Biochemist: The target is a DUF7674 domain-containing protein from Xanthocytophaga: MKSIIPLLALWQSVPSQSEKKKEIISQSDRENIYTLIQELADQTKVFALSYHFKDVRRCFMVAEDLLQHSDIQIRSAVSNVYLYSLSTLLDENNSLSSVLRSLLLPQLRKEYYRQLQASLP

The starting minibinder is: SLSPEEKARRAELLRVFIAVQNRKQDRLADLFEQLHAAEKAGASSSKISSLRSQIASIQRKLAKMDAGNPYKQGLEILAQ

Predicted structure:
């Protein structure tokens, strides 16, 4: 596994609750990766529900970079934790979900719709 | 197999495409925030319609960019 330091640097560019950030930064293993990705998803949802769409975009940019990471576990965490967690907002049929889907960056969008197709009966 | 000159040309076309894409994505997020703020403040129907029109225009351009070849589009952008 590659160092978590580049992930932490990307994560630090995203506005978040300082207490949770400090706790996550103190750990450095695969479980920390899933925890960090879940926290990114949670923060994205907070910004989305408060209509801070420029901050949503910053979160999406972090997730987009991580989805293209060389480490399969990081890519898997974005796909299976980040997008799965956000599906509760993305899957809706309202103006907020429409905005959020419009803001998905290319690789994130491709993966979201791949998962949506795979989950259909 | 690609020469250094061909690699440099492809990199330049990609940089041009990504720069345009990033600017549109930044503008889109900003326009969505402006639309929400305008609706919350009870702005005129003219203001709301203008914001929605600008959003729709950018969404169409981004959808086209997402569907196409980035190197070809980079070349088209440079031609403008």
């Amino acid at each position: 596994m590659k160092s978590i330091i580049p992930l932490l640097a990307l994560w630090q560019s995203v506005p978040s609750q300082s207490e949770k950030k400090k706790e996550i930064i103190s750990q450095s293993d695969r479980e920390n990766i899933y925890t960090l990705i879940q926290e990114l998803a949670d923060q994205t949802k907070v910004f989305a529900l408060s209509y801070h769409f420029k901050d949503v975009r910053r979160c999406f940019m972090v997730a987009e970079d991580l989805l293209q990471h060389s480490d399969i576990q990081i890519r898997s965490a974005v796909s299976n934790v980040y997008l799965y967690s956000l599906s509760t907002l993305l899957d809706e049929n309202n103006s907020l979900s429409s905005v959020l889907r419009s803001l998905l960056l290319p690789q994130l969008r491709k993966e979201y719709y791949r998962q949506l197709q795979a989950s259909l009966p | 197999s690609l020469s250094p000159e061909e690699k440099a040309r492809r990199a330049e076309l990609l940089r041009v495409f990504i720069a345009v894409q990033n600017r549109k994505q930044d503008r889109l997020a900003d326009l969505f925030e402006q639309l929400h703020a305008a609706e919350k403040a009870g702005a005129s129907s003219s203001k709301i319609s203008s914001l929605r029109s600008q959003i729709a225009s950018i969404q169409r351009k981004l959808a086209k960019m997402d569907a196409g070849n980035p190197y070809k589009q980079g070349l088209e952008i440079l031609a403008q």

Structural biologist: Everything said here about structures and binding comes from computational prediction, not from measurement.

Biochemist: The first step is E33Q. Glu33, in the binder's first helix, lies against the target's His52, Phe53 and Lys54 and hydrogen-bonds to the backbone of the latter two. Is the variant worse at binding than our reference, the starting design?

Structural biologist: Yes, it is predicted to be worse. Gln33 keeps the backbone bonds but stops packing against Phe53, and several contacts elsewhere shift. A neutral amide may be a weaker partner for backbone NH groups than a carboxylate.

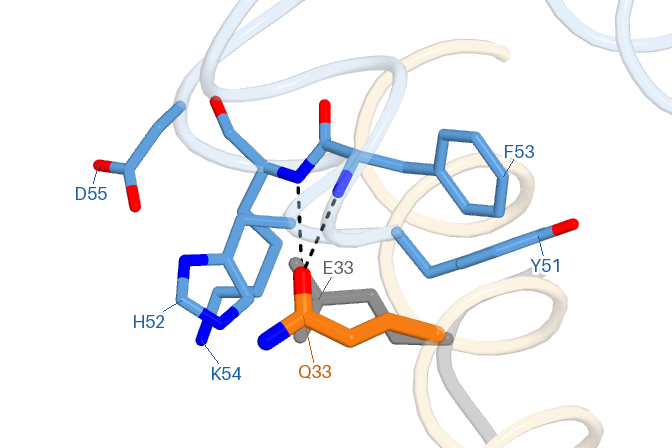
E33Q beside target residues Tyr51 to Asp55, with the old side chain gray, the new one orange and the target's residues blue. Dashes in these pictures mark polar contacts in a single prediction; some don't hold up in repeat predictions, and the text doesn't count them.

Biochemist: E33K puts a positive charge at that same backbone-binding position. Is binding preserved, improved or reduced?

Structural biologist: Greatly reduced in the prediction, with no reliable placement of the binder. Lysine's side chain cannot accept those hydrogen bonds, and the target's Lys54 may repel it.

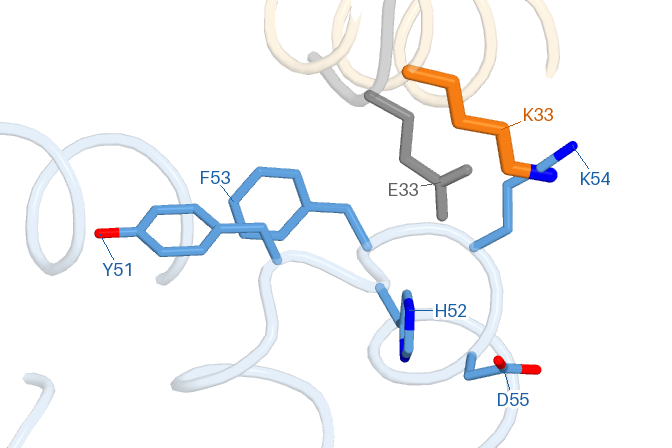
E33K laid onto the earlier pose, near the target's His52, Phe53 and Lys54.

Biochemist: The binder's Leu28 rests on the target's Leu103. Can the L28Y variant out-bind the reference?

Structural biologist: No, it is expected to fall short. Tyr28 keeps that contact and hydrogen-bonds to the target's Ser102, but the binder's Phe32 loses touch with both residues. The added ring may crowd its neighbor.

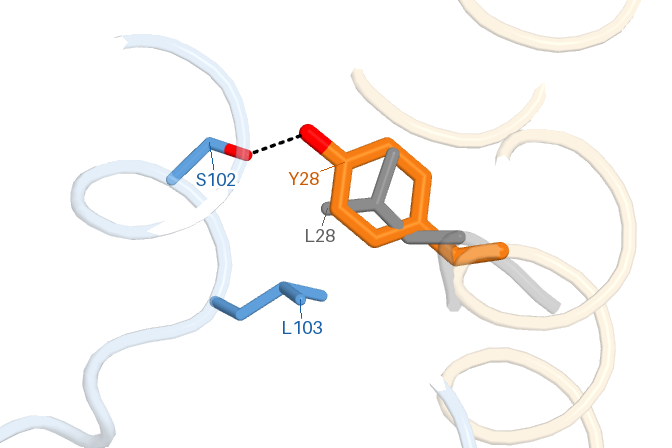
L28Y with the target's Ser102 and Leu103.

Biochemist: F32M+E33L replaces the binder's backbone-binding glutamate along with Phe32, which nestles among the target's Phe53, Val99, Ser102 and Leu103. Does this variant retain less affinity?

Structural biologist: Yes, far less by prediction, and it finds no convincing pose. Leucine cannot make the glutamate's hydrogen bonds, a plausible cause, though the two mutations' effects cannot be separated.

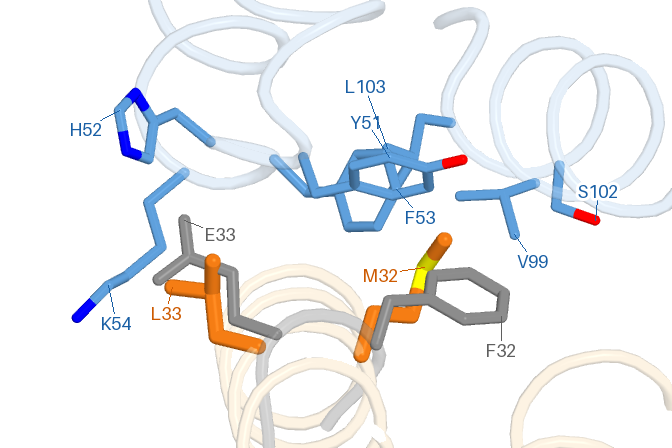
F32M+E33L laid onto the earlier pose, with the target's Tyr51 to Lys54, Val99, Ser102 and Leu103.

Biochemist: Q25E+F32I swaps that same phenylalanine and also the binder's Gln25, which touches and hydrogen-bonds to the target's Arg57. Does the pair undermine what the reference does well?

Structural biologist: Yes, it severely undermines modelled binding. Glutamate near arginine looks reasonable, and beta-branched isoleucine may sit awkwardly in the helix, but there is no dependable pose to inspect and neither mutation can be singled out.

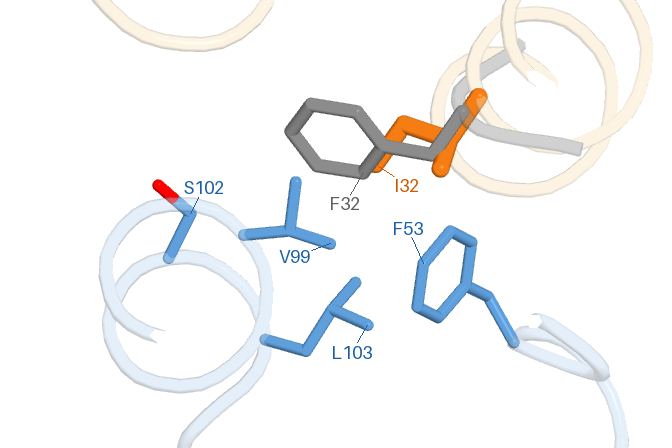
F32I laid onto the earlier pose, among the target's Phe53, Val99, Ser102 and Leu103.

Biochemist: Gln21, earlier in the binder's first helix, only grazes the target's Pro106. Is the Q21Y variant a worse binder than the reference?

Structural biologist: No, it's predicted to be better, and it becomes the reference. Tyr21 settles against Pro106, and the binder's Ala29 picks up the target's Leu103. Aromatic rings stack well on proline, which probably turns a marginal contact into a useful one.

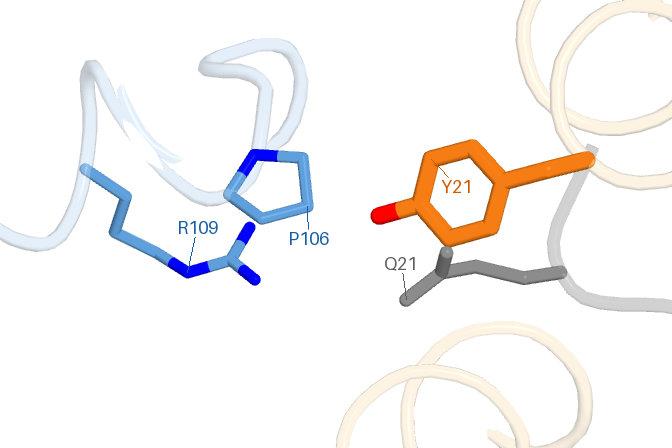
Q21Y with the target's Pro106 and Arg109.

Biochemist: D26W+L28F changes the binder's Asp26, salt-bridged to the target's Arg57, and the leucine resting on the target's Leu103. Is binding preserved, improved or reduced?

Structural biologist: Computed binding is sharply reduced, and no clear docking arrangement emerges. Losing the salt bridge, adding two bulky rings, or both could be responsible.

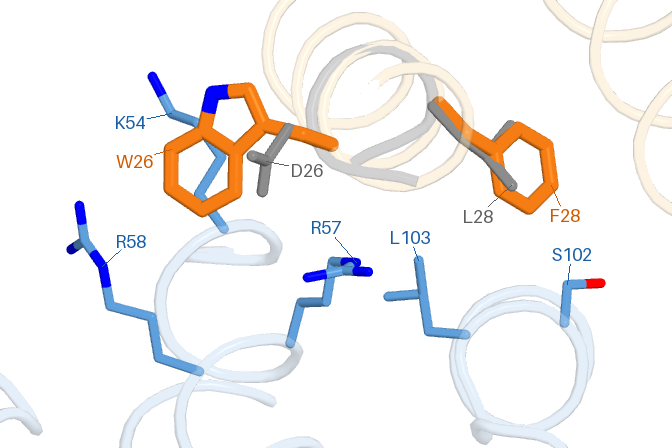
D26W+L28F with the target's Lys54, Arg57, Arg58, Ser102 and Leu103.

Biochemist: F32L alone puts a smaller hydrophobic residue where the binder meets the target's Phe53, Val99, Ser102 and Leu103. Can it out-bind the reference?

Structural biologist: No, it is predicted to fall far short. Leu32 keeps all those partners except Ser102, while the binder's Ala29 loses the target's Leu103. Such modest changes don't explain so large a drop.

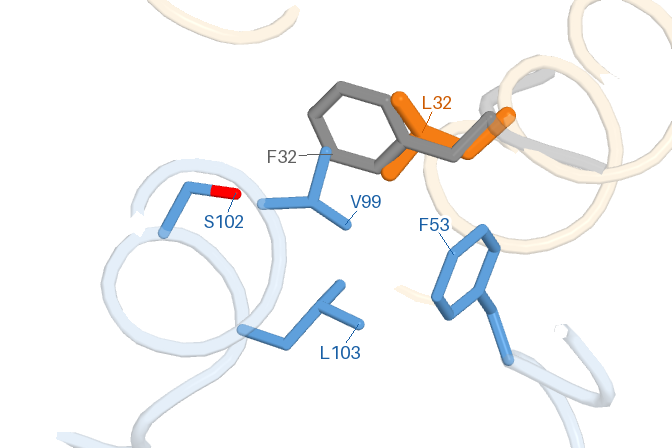
F32L among the target's Phe53, Val99, Ser102 and Leu103.

Biochemist: E33S shortens the binder side chain that bonds to the target's backbone at Phe53 and Lys54. Does the variant retain less affinity?

Structural biologist: Yes, much less is expected, and the binder's position becomes uncertain. Serine can hydrogen-bond, but it is uncharged and probably too short to span the gap.

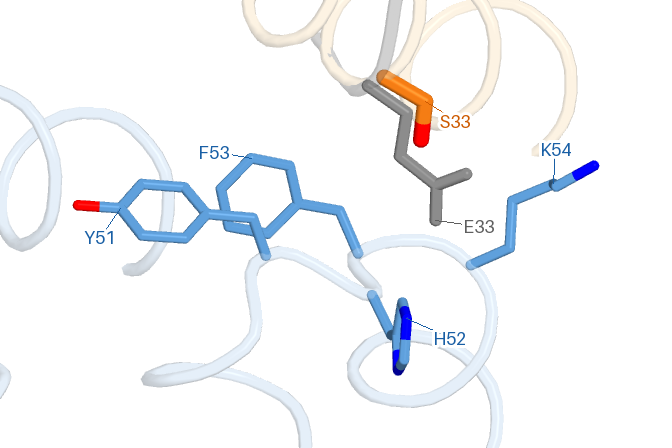
E33S laid onto the earlier pose, beside the target's Tyr51 to Lys54.

Biochemist: D26N keeps the shape of the binder's Asp26 but removes the charge that pairs with the target's Arg57. Does it undermine what the reference has?

Structural biologist: Yes, predicted binding suffers badly, leaving no trustworthy pose. Since the size hardly changes, the negative charge itself seems to matter.

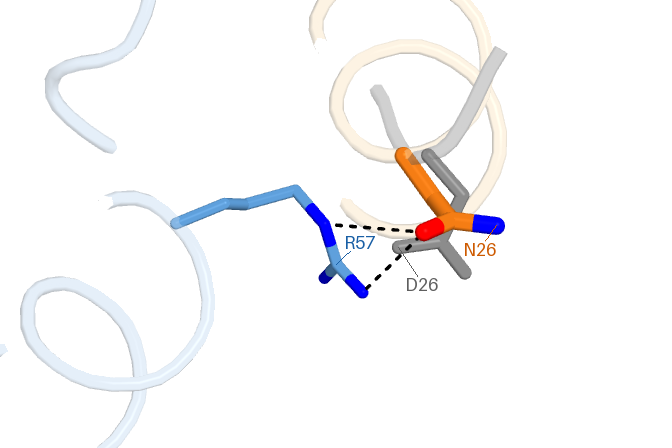
D26N with the target's Arg57.

Biochemist: His36, late in the binder's first helix, leans on Tyr51 in a target loop. Is the H36R variant worse at binding?

Structural biologist: Yes, far worse in the prediction, which cannot place the binder with confidence. A compact ring may fit against that tyrosine in a way that long, charged arginine does not.

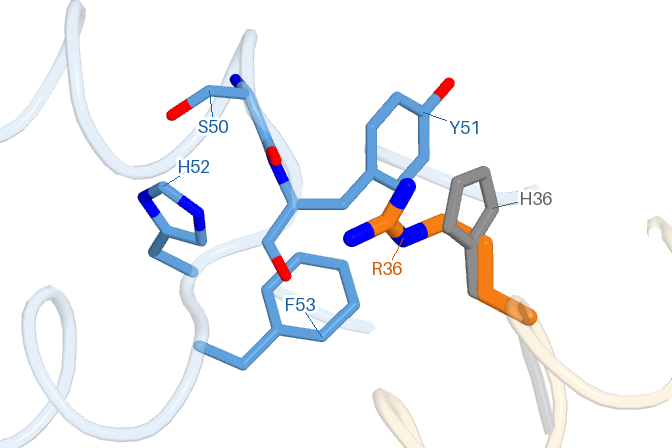
H36R laid onto the earlier pose, near the target's Ser50 to Phe53.

Biochemist: In the current reference, the binder's Gln25 lies against the target's Arg57 without a hydrogen bond. Is binding preserved, improved or reduced following Q25L?

Structural biologist: Improved, as modelled, so Q25L joins Q21Y in the reference. Leu25 still touches Arg57 and adds the target's Leu103 and Leu105, while the binder's Asn22 now hydrogen-bonds to Arg57. This leucine-lined patch likely suits a nonpolar side chain better than an amide.

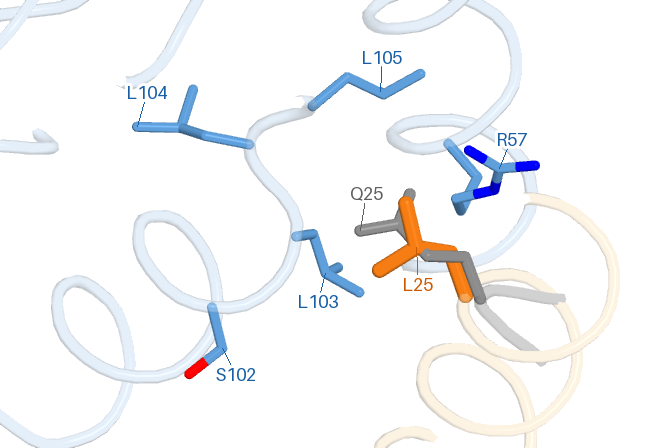
Q25L with the target's Arg57 and Ser102 to Leu105.

Biochemist: N22R replaces that asparagine bonded to the target's Arg57. Can the variant out-bind the reference?

Structural biologist: No, its predicted binding falls short. Arg22 reaches the target's Met61 and Leu105 and forms a salt bridge with its Asp65. But the bonds from position 22 to Arg57 disappear, and the binder's Leu25 leaves the target's Leu103. Those losses apparently outweigh the gains.

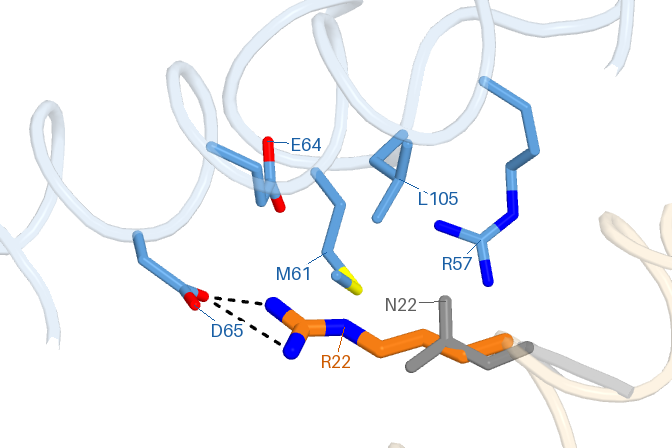
N22R with the target's Arg57, Met61, Asp65 and Leu105.

Biochemist: E33P puts proline into the binder's helix, in place of the glutamate that holds the target's His52 to Lys54 stretch. Does it retain less affinity?

Structural biologist: No, computed affinity is about the same, and the reference stays. The binder adopts a different pose, with Pro33 against the target's Tyr51. The tie probably reflects another way of docking, so it doesn't show that glutamate is dispensable in the original one.

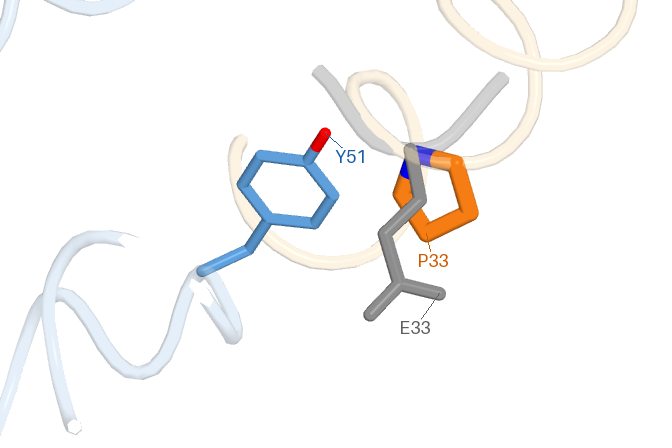
E33P near the target's Tyr51, with the old binder laid onto the new pose.

Biochemist: L14F+F32A enlarges the binder's Leu14, which has no consistent target contact, and removes the ring facing the target's Phe53, Val99, Ser102 and Leu103. Does this undermine what the reference does well?

Structural biologist: No, it builds on it, with better predicted binding, and both mutations are carried forward. Ala32 touches only Phe53, and Phe14 still has no steady partner. Elsewhere, the binder's Ile18, Leu28 and Asp30 gain packing against the target's Pro106, Ser102 and Lys54, respectively. The helix may seat a little differently, but neither mutation can take sole credit. The contrast with F32L is unexplained, and that step also lacked Leu25.

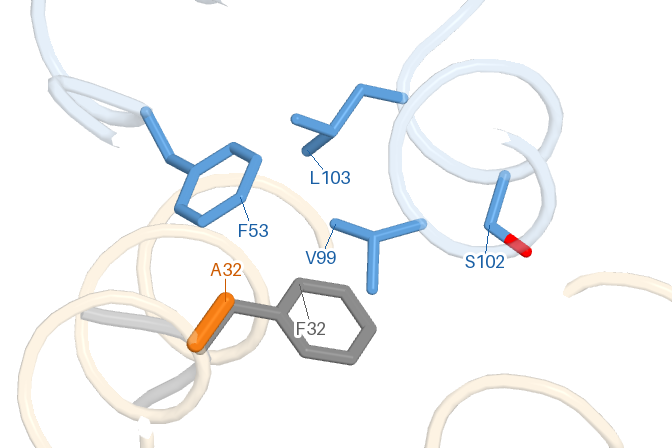
F32A among the target's Phe53, Val99, Ser102 and Leu103.

Biochemist: The binder's Asp30 both lies against the target's Lys54 and forms a salt bridge with it. Is binding preserved, improved or reduced after D30A?

Structural biologist: Reduced, according to the prediction. Ala30 makes no lasting target contact and the pose changes, suggesting that the charge pair helps orient the helix.

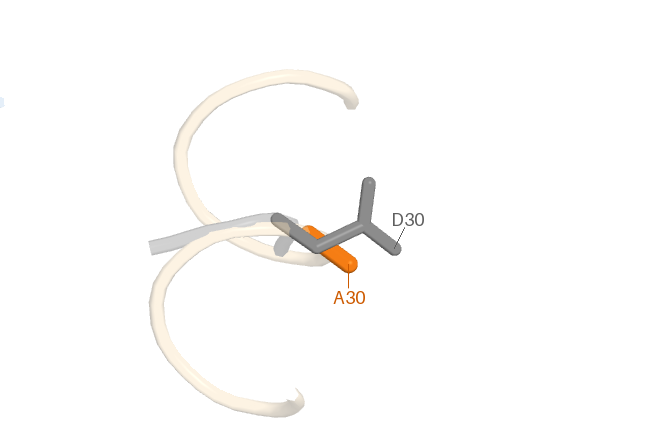
D30A, with the old binder laid onto the new pose.

Biochemist: Asp66, in the binder's second helix, sits against the target's Arg109 in another salt bridge. Can the D66S variant out-bind the reference?

Structural biologist: No, it roughly ties in predicted binding and isn't kept. Ser66 loses the bridge but still touches Arg109, while the binder's Gln59 gains a hydrogen bond to the target's Ser98 backbone and packing against its Ser102. Either these compensate or the bridge contributes little.

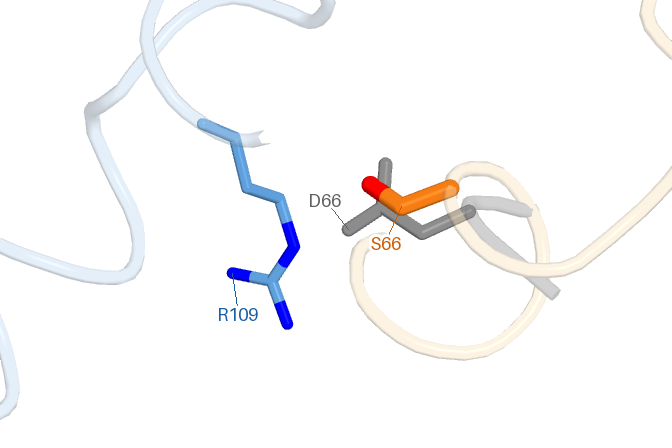
D66S with the target's Arg109.

Biochemist: Which design is best overall?

Structural biologist: The one carrying L14F+Q21Y+Q25L+F32A, which is predicted to bind far better than the start and has a confidently modelled interface: SLSPEEKARRAELFRVFIAVYNRKLDRLADLAEQLHAAEKAGASSSKISSLRSQIASIQRKLAKMDAGNPYKQGLEILAQ

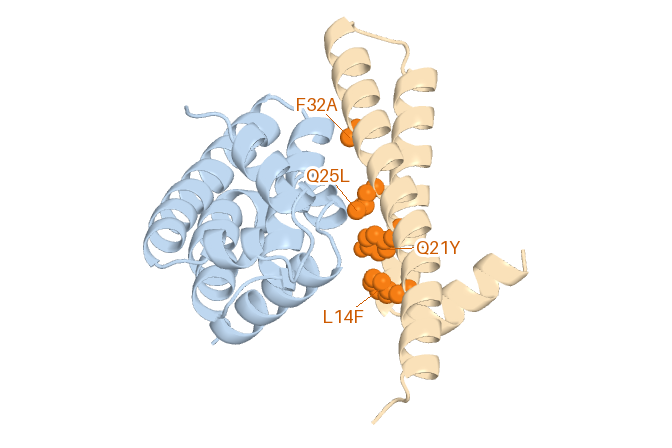
The final complex, with the target pale blue, the binder pale orange and the side chains changed by L14F+Q21Y+Q25L+F32A as orange spheres.

Biochemist: What does this target want from a binder?

Structural biologist: The predictions favor a first helix that combines acidic anchors with nonpolar packing. The binder's Asp26 and Asp30 pair with the target's Arg57 and Lys54, and its Glu33 accepts hydrogen bonds from the target backbone at Phe53 and Lys54. For packing, they favor tyrosine at binder position 21 against the target's Pro106, leucines at 25 and 28 over the patch around its Leu103, and histidine at 36 against its Tyr51. Asparagine at 22 adds hydrogen bonds to the target's Arg57.

Binder position 32 seems to depend on context: alanine does well alongside Phe14 and Leu25, while leucine does poorly without them. The second helix's charge at 66 looks optional. The predictions argue against neutralizing 26 or 30, against glutamine, serine or lysine at 33, against tyrosine at 28, and against arginine at 22 or 36. They favor new contacts that leave the acidic anchors and the hydrogen bonds to the target's Arg57 in place.